The target is a LysR family transcriptional regulator from Sphingobium.

Target sequence: MQLLHDFRPNYFGDAMRKKVPEAPNPRPPIRQFNAGWLESFLKVAETRHFTQASEALGWHRSNVKRDIMALEKWLGRVLFYDHVSLRLTDDGKIFQSDAVKMLDLLKQSRAPIRTPAK

Starting nanobody, numbered sequentially along the chain: QVQLQESGGGLVQPGGSLRLSCAASGSTISNHYMGWYRQVPGKERELVATITPGGVTYFADSARGRFTISRGNAKNTVYLQMNNLKPEDTAVYYCWSNNALIDEERTWGQGTQVTVSS

Backbone model:
């Protein structure tokens, strides 16, 4: 199943039907997205330990876990098989690559710098 | 601590349907990852389906398109609807639970036998 690039919801055509009056259909709007969720997700994926991720991020494990739950709900995808093994699902592996790119773009946008010669 | 009781297994012919139930007691499951694994004798348990606290679902390739998972929070129960059953679906099905907000080991039910045979 590959609707990479987020052609919602798994399709191409529905964007042209914006005028469909509708039953409220709960797709979380982009404005509800929190970039901090990406930081929590990536750190957990890298360390595979909530304690290590919490220490690296400087905030409580419960908040890290809530970030992942919120991210999964917003995406509509399960990213980890379980919170014990913290192995990524196939969707989690795909999203990990996307999440790295999104954070990199955010960092570039905030700091337009000339990188010093190392 | 949550305790899990599966029901709904049995003998069914190929192409048939079964609905498994996993009743939880001891605590509410609203903040739990829930799901189903299955095991054929002599093989490792394999994931069948997961449902997040937020209602997001994930299915193994063998189950996708034929099975659905849902939760009834009012009954503190998770369901696995299995349609178009095949002999390859014959296994012991185990419900599992993992509290998403605390560190604890995954809890398992006792299992329910599903046999798909003509």
């Amino acid at each position: 199943m590959q609707l990479l690039h987020d052609f919602r919801p798994n399709y191409f055509g529905d964007a042209m039907r914006k005028k469909v009056p509708e039953a409220p259909n709960p797709r979380p709007p982009i404005r509800q997205f929190n970039a901090g969720w990406l930081e929590s997700f990536l750190k957990v994926a890298e360390t595979r330990h909530f304690t290590q991720a919490s220490e690296a991020l400087g905030w409580h494990r419960s908040n890290v876990k809530r970030d992942i739950m919120a991210l999964e709900k917003w995406l509509g995808r399960v990213l980890f098989y379980d919170h014990v093994s913290l192995r990524l699902t196939d969707d989690g592996k795909i999203f990990q690559s996307d999440a790295v790119k999104m954070l990199d773009l955010l960092k570039q946008s905030r700091a337009p710098i000339r990188t010093p010669a190392k | 601590q949550v305790q899990l009781q599966e029901s709904g297994g049995g003998l069914v012919q190929p192409g048939g349907s079964l609905r498994l139930s996993c009743a939880a007691s001891g605590s509410t499951i609203s903040n739990h990852y829930m799901g189903w694994y299955r095991q054929v004798p002599g093989k490792e348990r394999e994931l069948v389906a997961t449902i997040t606290p937020g209602g997001v679902t994930y299915f193994a390739d063998s189950a996708r398109g034929r099975f659905t998972i849902s939760r009834g929070n009012a009954k503190n129960t998770v369901y696995l609807q299995m349609n178009n059953l095949k002999p390859e679906d014959t296994a012991v099905y185990y419900c599992w639970s993992n509290n998403a907000l605390i560190d604890e080991e995954r809890t398992w039910g006792q299992g329910t036998q599903v046999t798909v045979s003509s």

None of these binders has been made or tested, and every structure and binding effect is a prediction.

## Two sites in CDR2

What does T52V/V56N do? The binder's T52 rests on target V78, and its V56 lies against target G76, R77 and V78. The mutant ranks worse, with no reliable pose. A polar asparagine may suit that patch poorly, but either replacement could be responsible.

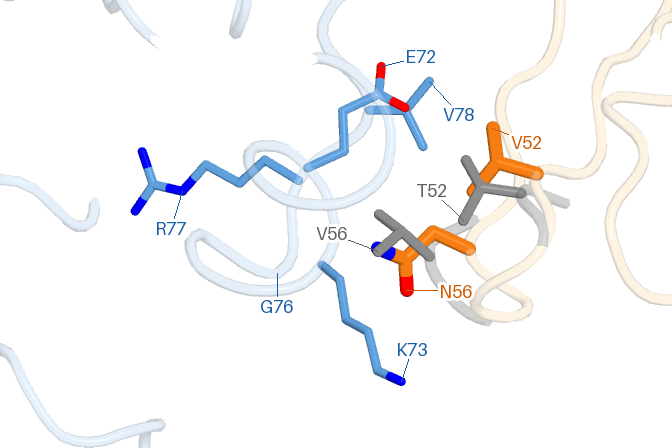
T52V/V56N near target G76, R77 and V78, with old side chains gray, new ones orange and target residues blue. Only one of the repeated predictions is pictured each time, with dashes for its possible hydrogen bonds; the description keeps to bonds found in a majority of the models.

## A hydroxyl in CDR1

How does Y33F/T57V fare? Binder Y33 packs against and hydrogen-bonds to target E72 and H83, while binder T57 grazes target V78. The pair is predicted to be highly damaging, and the binding mode becomes uncertain. Phenylalanine lacks tyrosine's hydrogen-bonding hydroxyl, a plausible cause, though T57V may contribute.

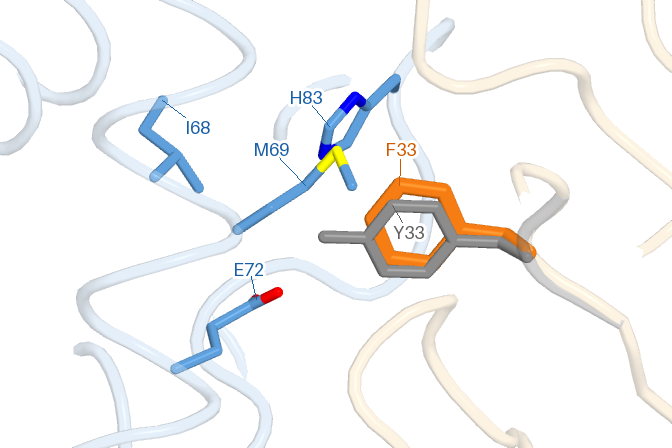
Y33F in an overlay with target M69, E72 and H83.

## A methyl and a ring

What comes of G54A/R106Y? Binder G54 brushes target K73, and binder R106 forms a salt bridge with target D82. This mutant comes out far behind in the prediction and has no dependable pose. Tyrosine may fit badly beside D82, although its effect cannot be separated from the alanine's.

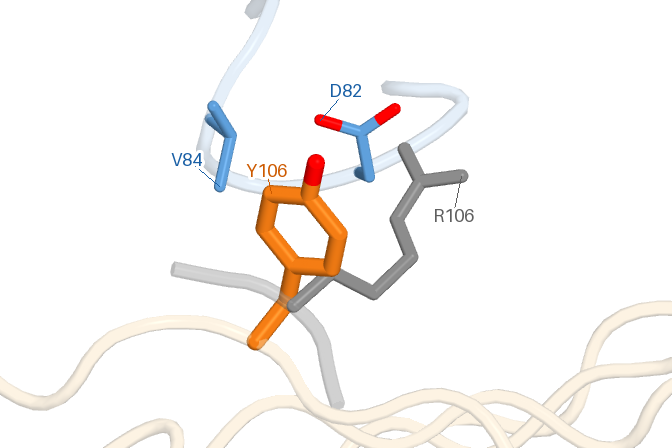
R106Y in an overlay with target D82 and V84.

## Smaller residues in CDR3

What happens with N98T/I102G? Binder N98 hydrogen-bonds to the backbone of target H83, and binder I102 uses its own backbone to bond with target K65. The modelled interface improves, and this mutant becomes the current lead.

T98 only skims target H83 and V84, while G102 keeps the backbone bond. Binder D103 loses its salt bridge to target K65, but binder E104 now pairs with target R61 and K65 and packs against F50. Glycine's flexibility may let the loop settle differently, though neither replacement is tried alone.

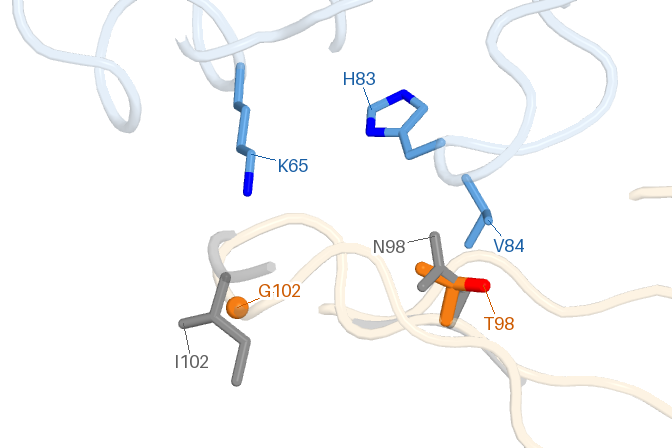
N98T/I102G with target K65, H83 and V84.

## A branch and an acid

Where does Y58I/G102D land? In the current lead, binder Y58 covers target V78, Y81 and T89, and binder G102 bonds to target K65 through its backbone. The combination is predicted to be strongly deleterious. No trustworthy pose emerges, perhaps because isoleucine cannot span the ring's footprint or because aspartate disturbs an already acidic loop.

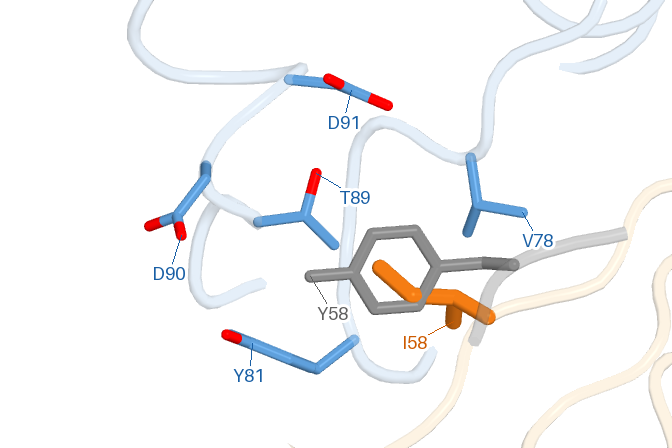
Y58I with target V78, Y81 and T89.

## The CDR2 proline

What is the effect of P53L? The binder's proline sits against target M69. Leucine ranks far worse, leaving the complex poorly defined. Both residues are nonpolar, so proline's compactness or its restraint of the backbone probably matters.

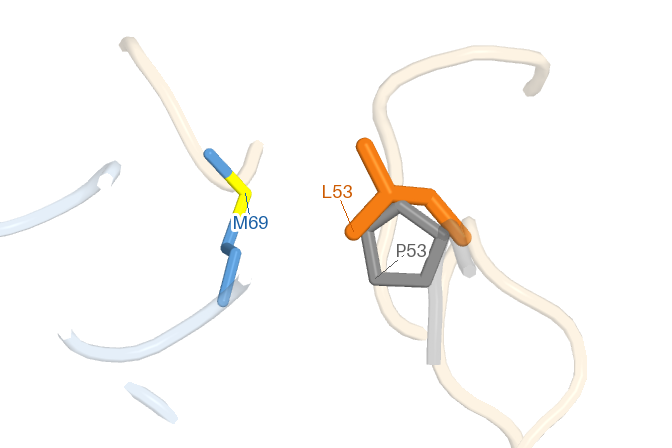
P53L beside target M69.

## Two glycines

What does G54S/G102R change? Binder G54 lightly contacts target K73, and binder G102 has its backbone bond to target K65. The pair is predicted to be neutral, so the current lead stays.

S54 packs against K73, and R102 preserves the backbone bond. Binder D103 regains its salt bridge to K65, while binder E104 loses target F50, R61 and K65. These gains and losses may cancel.

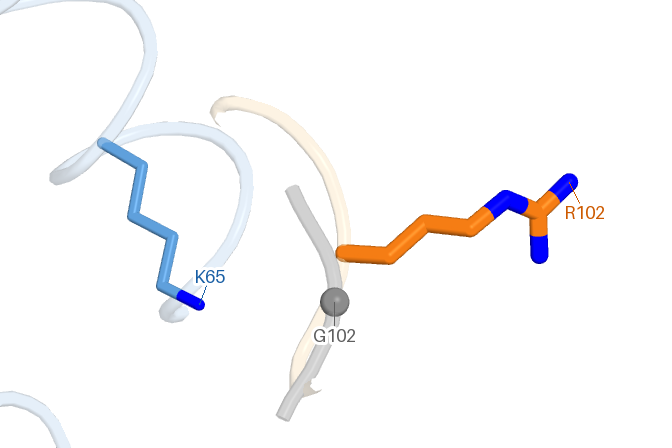
G102R beside target K65.

## An amide at 33

How does Y33N perform? Binder Y33 lies against target M69, E72 and H83, hydrogen-bonding to the latter two. The modelled interface deteriorates sharply, and no convincing pose remains. Asparagine can form hydrogen bonds, but probably lacks the reach and flat surface to serve these residues together.

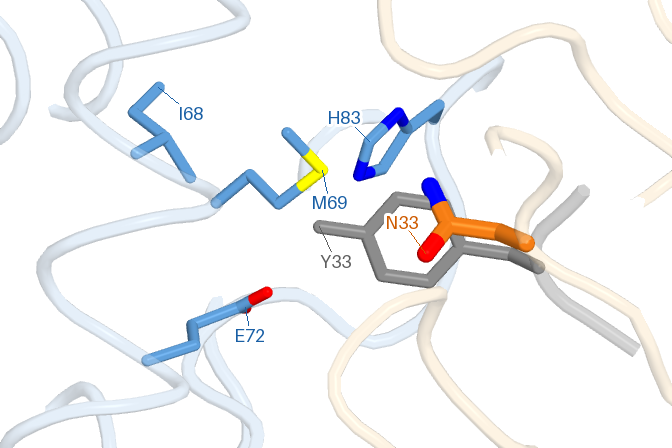
Y33N with target M69, E72 and H83.

## Acidic side chains

What about V56E/E105D? Binder V56 nestles against target G76, R77 and V78, while binder E105 just reaches target V84. The mutant falls far behind in the prediction, without a reliable pose. Burying a charge where valine packs is probably costly, even near an arginine, though E105D could share the blame.

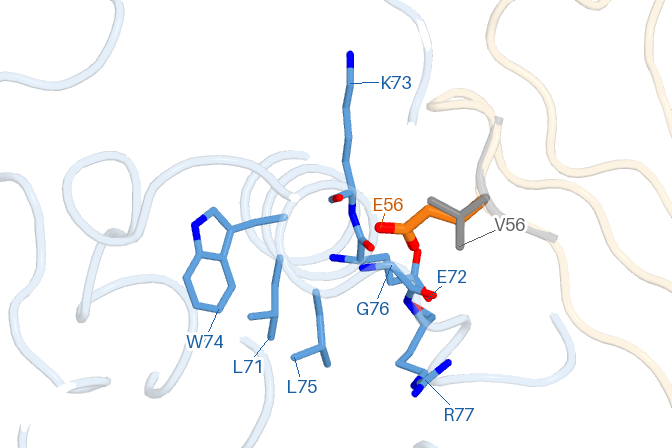
V56E in an overlay with target K73, G76 and R77.

## Positions 101 and 106

How does L101F/R106K compare? Binder L101 leans on target R66 and M69, and binder R106 pairs with target D82 while touching V84. The mutant ranks worse. F101 keeps both partners, and K106 keeps the salt bridge but no longer packs on V84. That loss or the stiffer ring might matter, but the contacts give no clear answer.

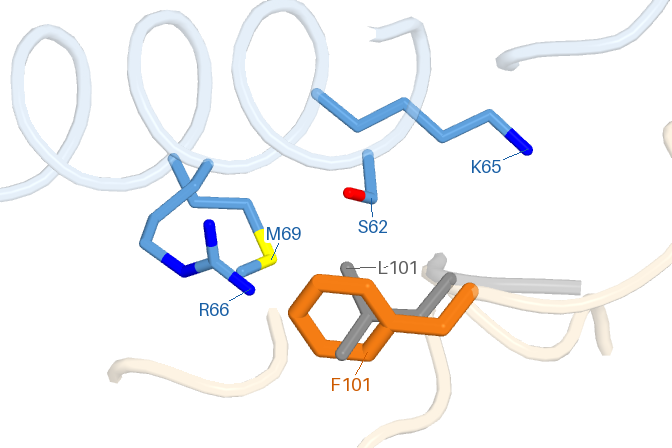
L101F with target K65, R66 and M69.

## Two phenylalanines

What follows from Y58F/L101F? Binder Y58 rests on target V78, Y81 and T89, and binder L101 on target R66 and M69. The pair is predicted to be deleterious. F58 retains all three contacts, whereas F101 holds only M69. Since both L101F mutants fall behind, leucine may fit this helix better, though the missing hydroxyl at 58 could also count.

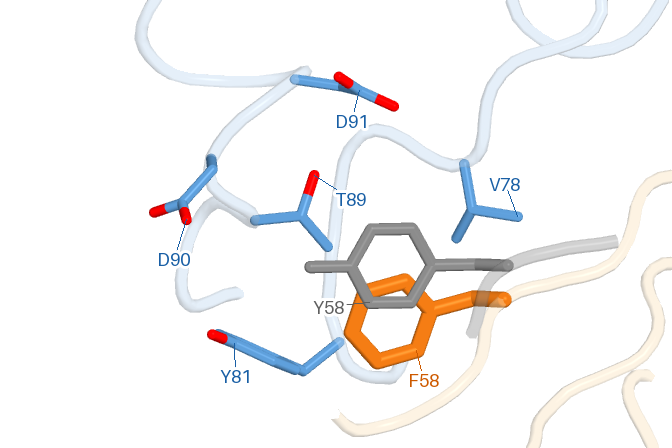
Y58F with target V78, Y81 and T89.

## A ring and a charge reversal

Where does V56F/R106E rank? Binder V56 contacts target G76 through V78, and binder R106 bridges to target D82 beside V84. It ranks far worse, and its placement is uncertain. Glutamate would repel D82, and phenylalanine may overfill the valine's space; either could suffice.

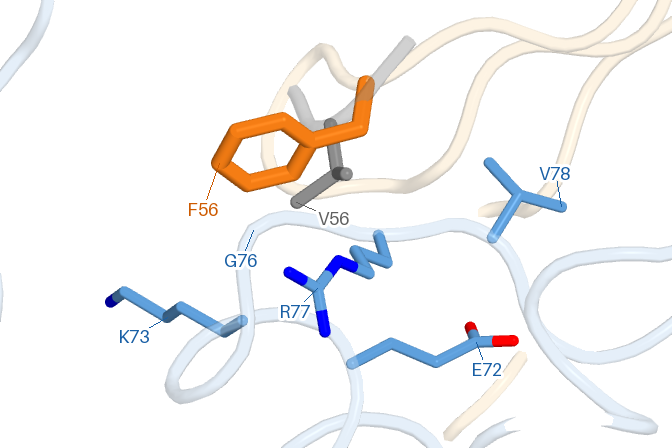
V56F with target G76, R77 and V78.

## The CDR3 alanine

What does A100Q do? The methyl of binder A100 tucks against target M69. Glutamine is predicted to be very damaging, with no credible pose. This spot probably has little room for a long polar side chain.

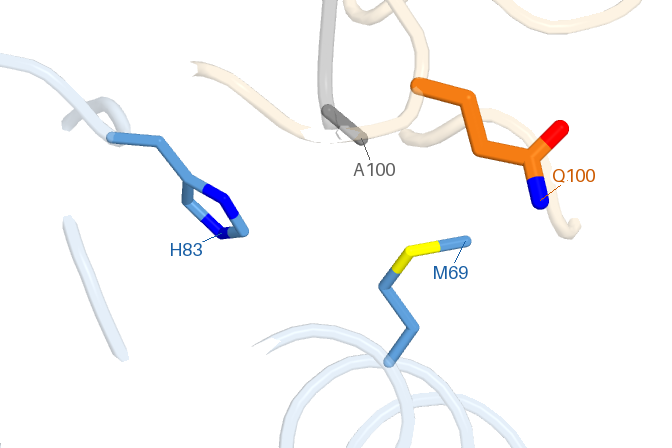
A100Q with target M69 and H83.

## Two light contacts

How does T50N/D103E turn out? Binder T50 grazes target V78 and Y81, and binder D103 grazes target R61. The modelled interface deteriorates greatly. Yet N50 gains a hydrogen bond to the backbone of Y81, and E103 still brushes R61. These contacts do not explain the drop, a reminder that an added hydrogen bond guarantees nothing.

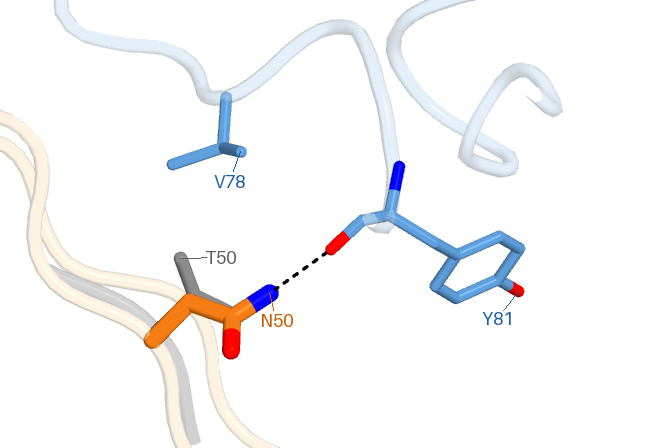
T50N with target V78 and Y81.

## Two tyrosines

What is the result of P53Y/L101Y? Binder P53 and L101 both press on target M69, and L101 also meets target R66. The mutant comes out far behind in the prediction, lacking a settled pose. Crowding is a reasonable guess, consistent with the other enlargements at these positions.

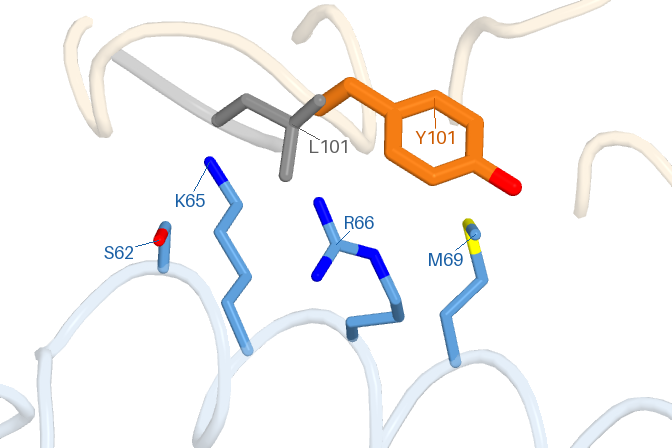
L101Y with target K65, R66 and M69.

## A charge at 54

How does G54D fare? Binder G54, having no side chain, makes only slight contact with target K73. Aspartate is predicted to be beneficial, and the mutant becomes the current lead. D54 packs against K73 and forms a salt bridge with it. Because this replacement comes alone, the gain belongs to it, most likely through charge pairing.

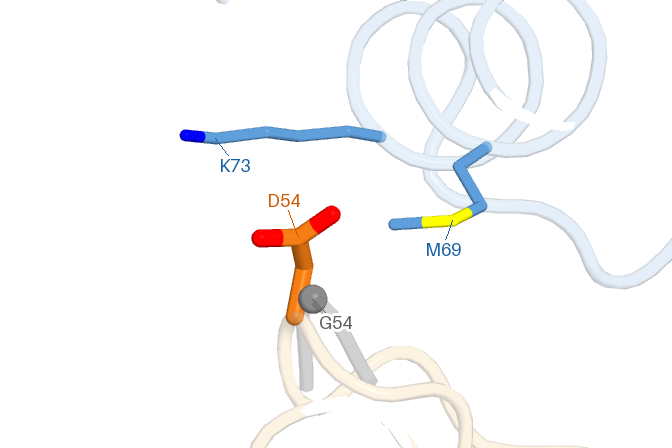
G54D with target M69 and K73.

## An aromatic at 52

What happens with T52Y? In the current lead, binder T52 only skims target E72 and V78. Tyrosine ranks far worse and yields no dependable pose. A light contact need not mean spare room, and the ring probably does not fit.

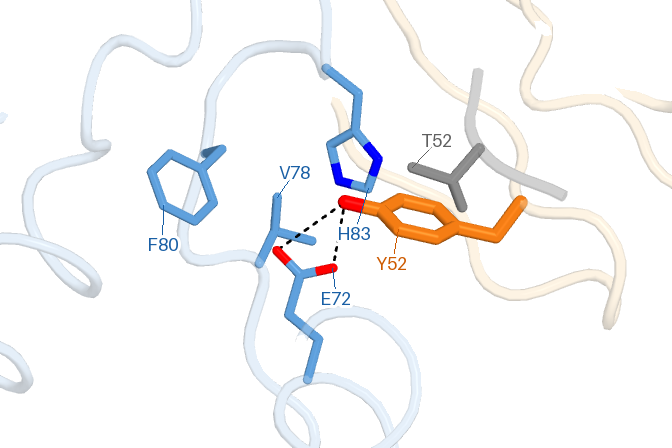
T52Y with target E72, V78, F80 and H83.

## Two basic side chains

What does Y33K/W96R bring? Binder Y33 packs against target M69, E72 and H83 and hydrogen-bonds to E72, while binder W96 rests on target D82. The pair is predicted to be severely deleterious, and the pose becomes unreliable. Positive charges could pair with those acids, but apparently cannot make up for losing two aromatic surfaces.

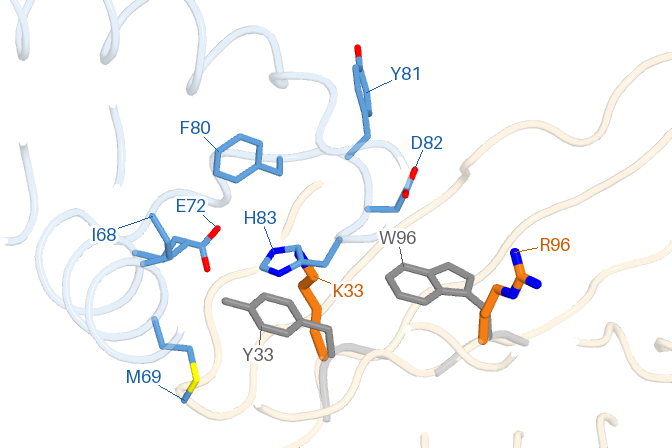
Y33K/W96R in an overlay with target E72, D82 and H83.

## Two nonpolar side chains

How does T57F/R106L compare? Binder T57 brushes target V78, and binder R106 forms a salt bridge with target D82 and packs against V84. The modelled interface improves, making this mutant the current lead.

F57 only grazes target D6 and V78, while L106 lies against D82 and V84 without the salt bridge. Binder T50 now packs against V78 and hydrogen-bonds to the backbone of target Y81. Binder Y58 gives up Y81 and bonds to the backbone of target D90. A small repositioning may explain the gain, but neither replacement can be credited alone.

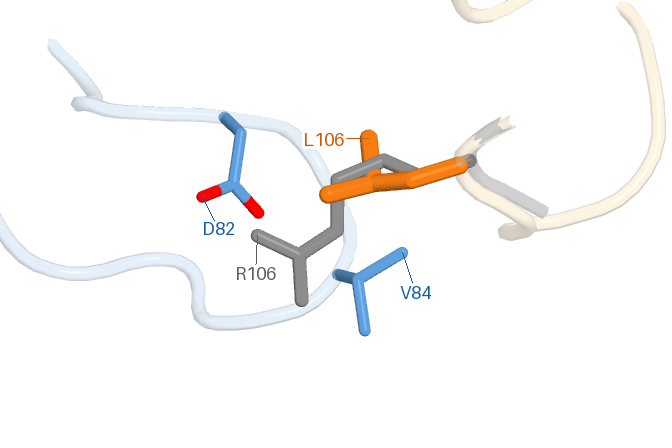
R106L in an overlay with target D82 and V84.

## The resulting design

The best design overall carries G54D/T57F/N98T/I102G/R106L. It ranks far better than the starting nanobody, and its interface is predicted with confidence.

Final sequence: QVQLQESGGGLVQPGGSLRLSCAASGSTISNHYMGWYRQVPGKERELVATITPDGVFYFADSARGRFTISRGNAKNTVYLQMNNLKPEDTAVYYCWSTNALGDEELTWGQGTQVTVSS

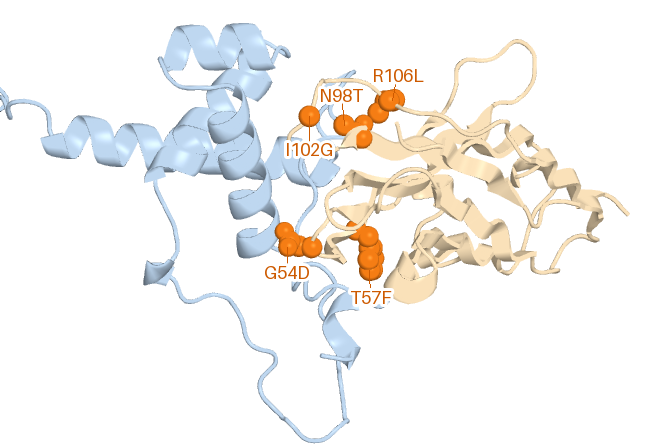
The whole final complex, with the target pale blue, the binder pale orange and side chains that differ from the start as orange spheres.

## What this target wants

The predictions favor a close fit around target M69. Binder Y33 carries this region, reaching target E72 and H83 as well, and every mutant lacking it falls far behind. Compact P53 and A100 and aliphatic L101 complete the binder's packing there.

Along the target loop from G76 to V84, the models prefer modest side chains at binder T50, T52 and V56, with aromatics at Y58 and W96, though most of this evidence comes from paired replacements. Framework L47 packs against target Y81, and framework Y37 hydrogen-bonds to target D82. Leucine serves at binder 106, at least alongside F57, so a salt bridge there appears dispensable.

Acids are favored opposite the target's basic helical residues: binder D54 with K73, D103 with R61, and E104 with R61 and K65. Binder 102 contacts K65 through its backbone, and glycine, introduced with T98, seems to suit the loop.

The predictions argue against enlarging binder 52, 53, 100 or 101, putting a polar or bulky residue at 56, or trading the aromatics for charges. Like charges also deserve caution, and one such pair remains, with binder D61 close to target D90.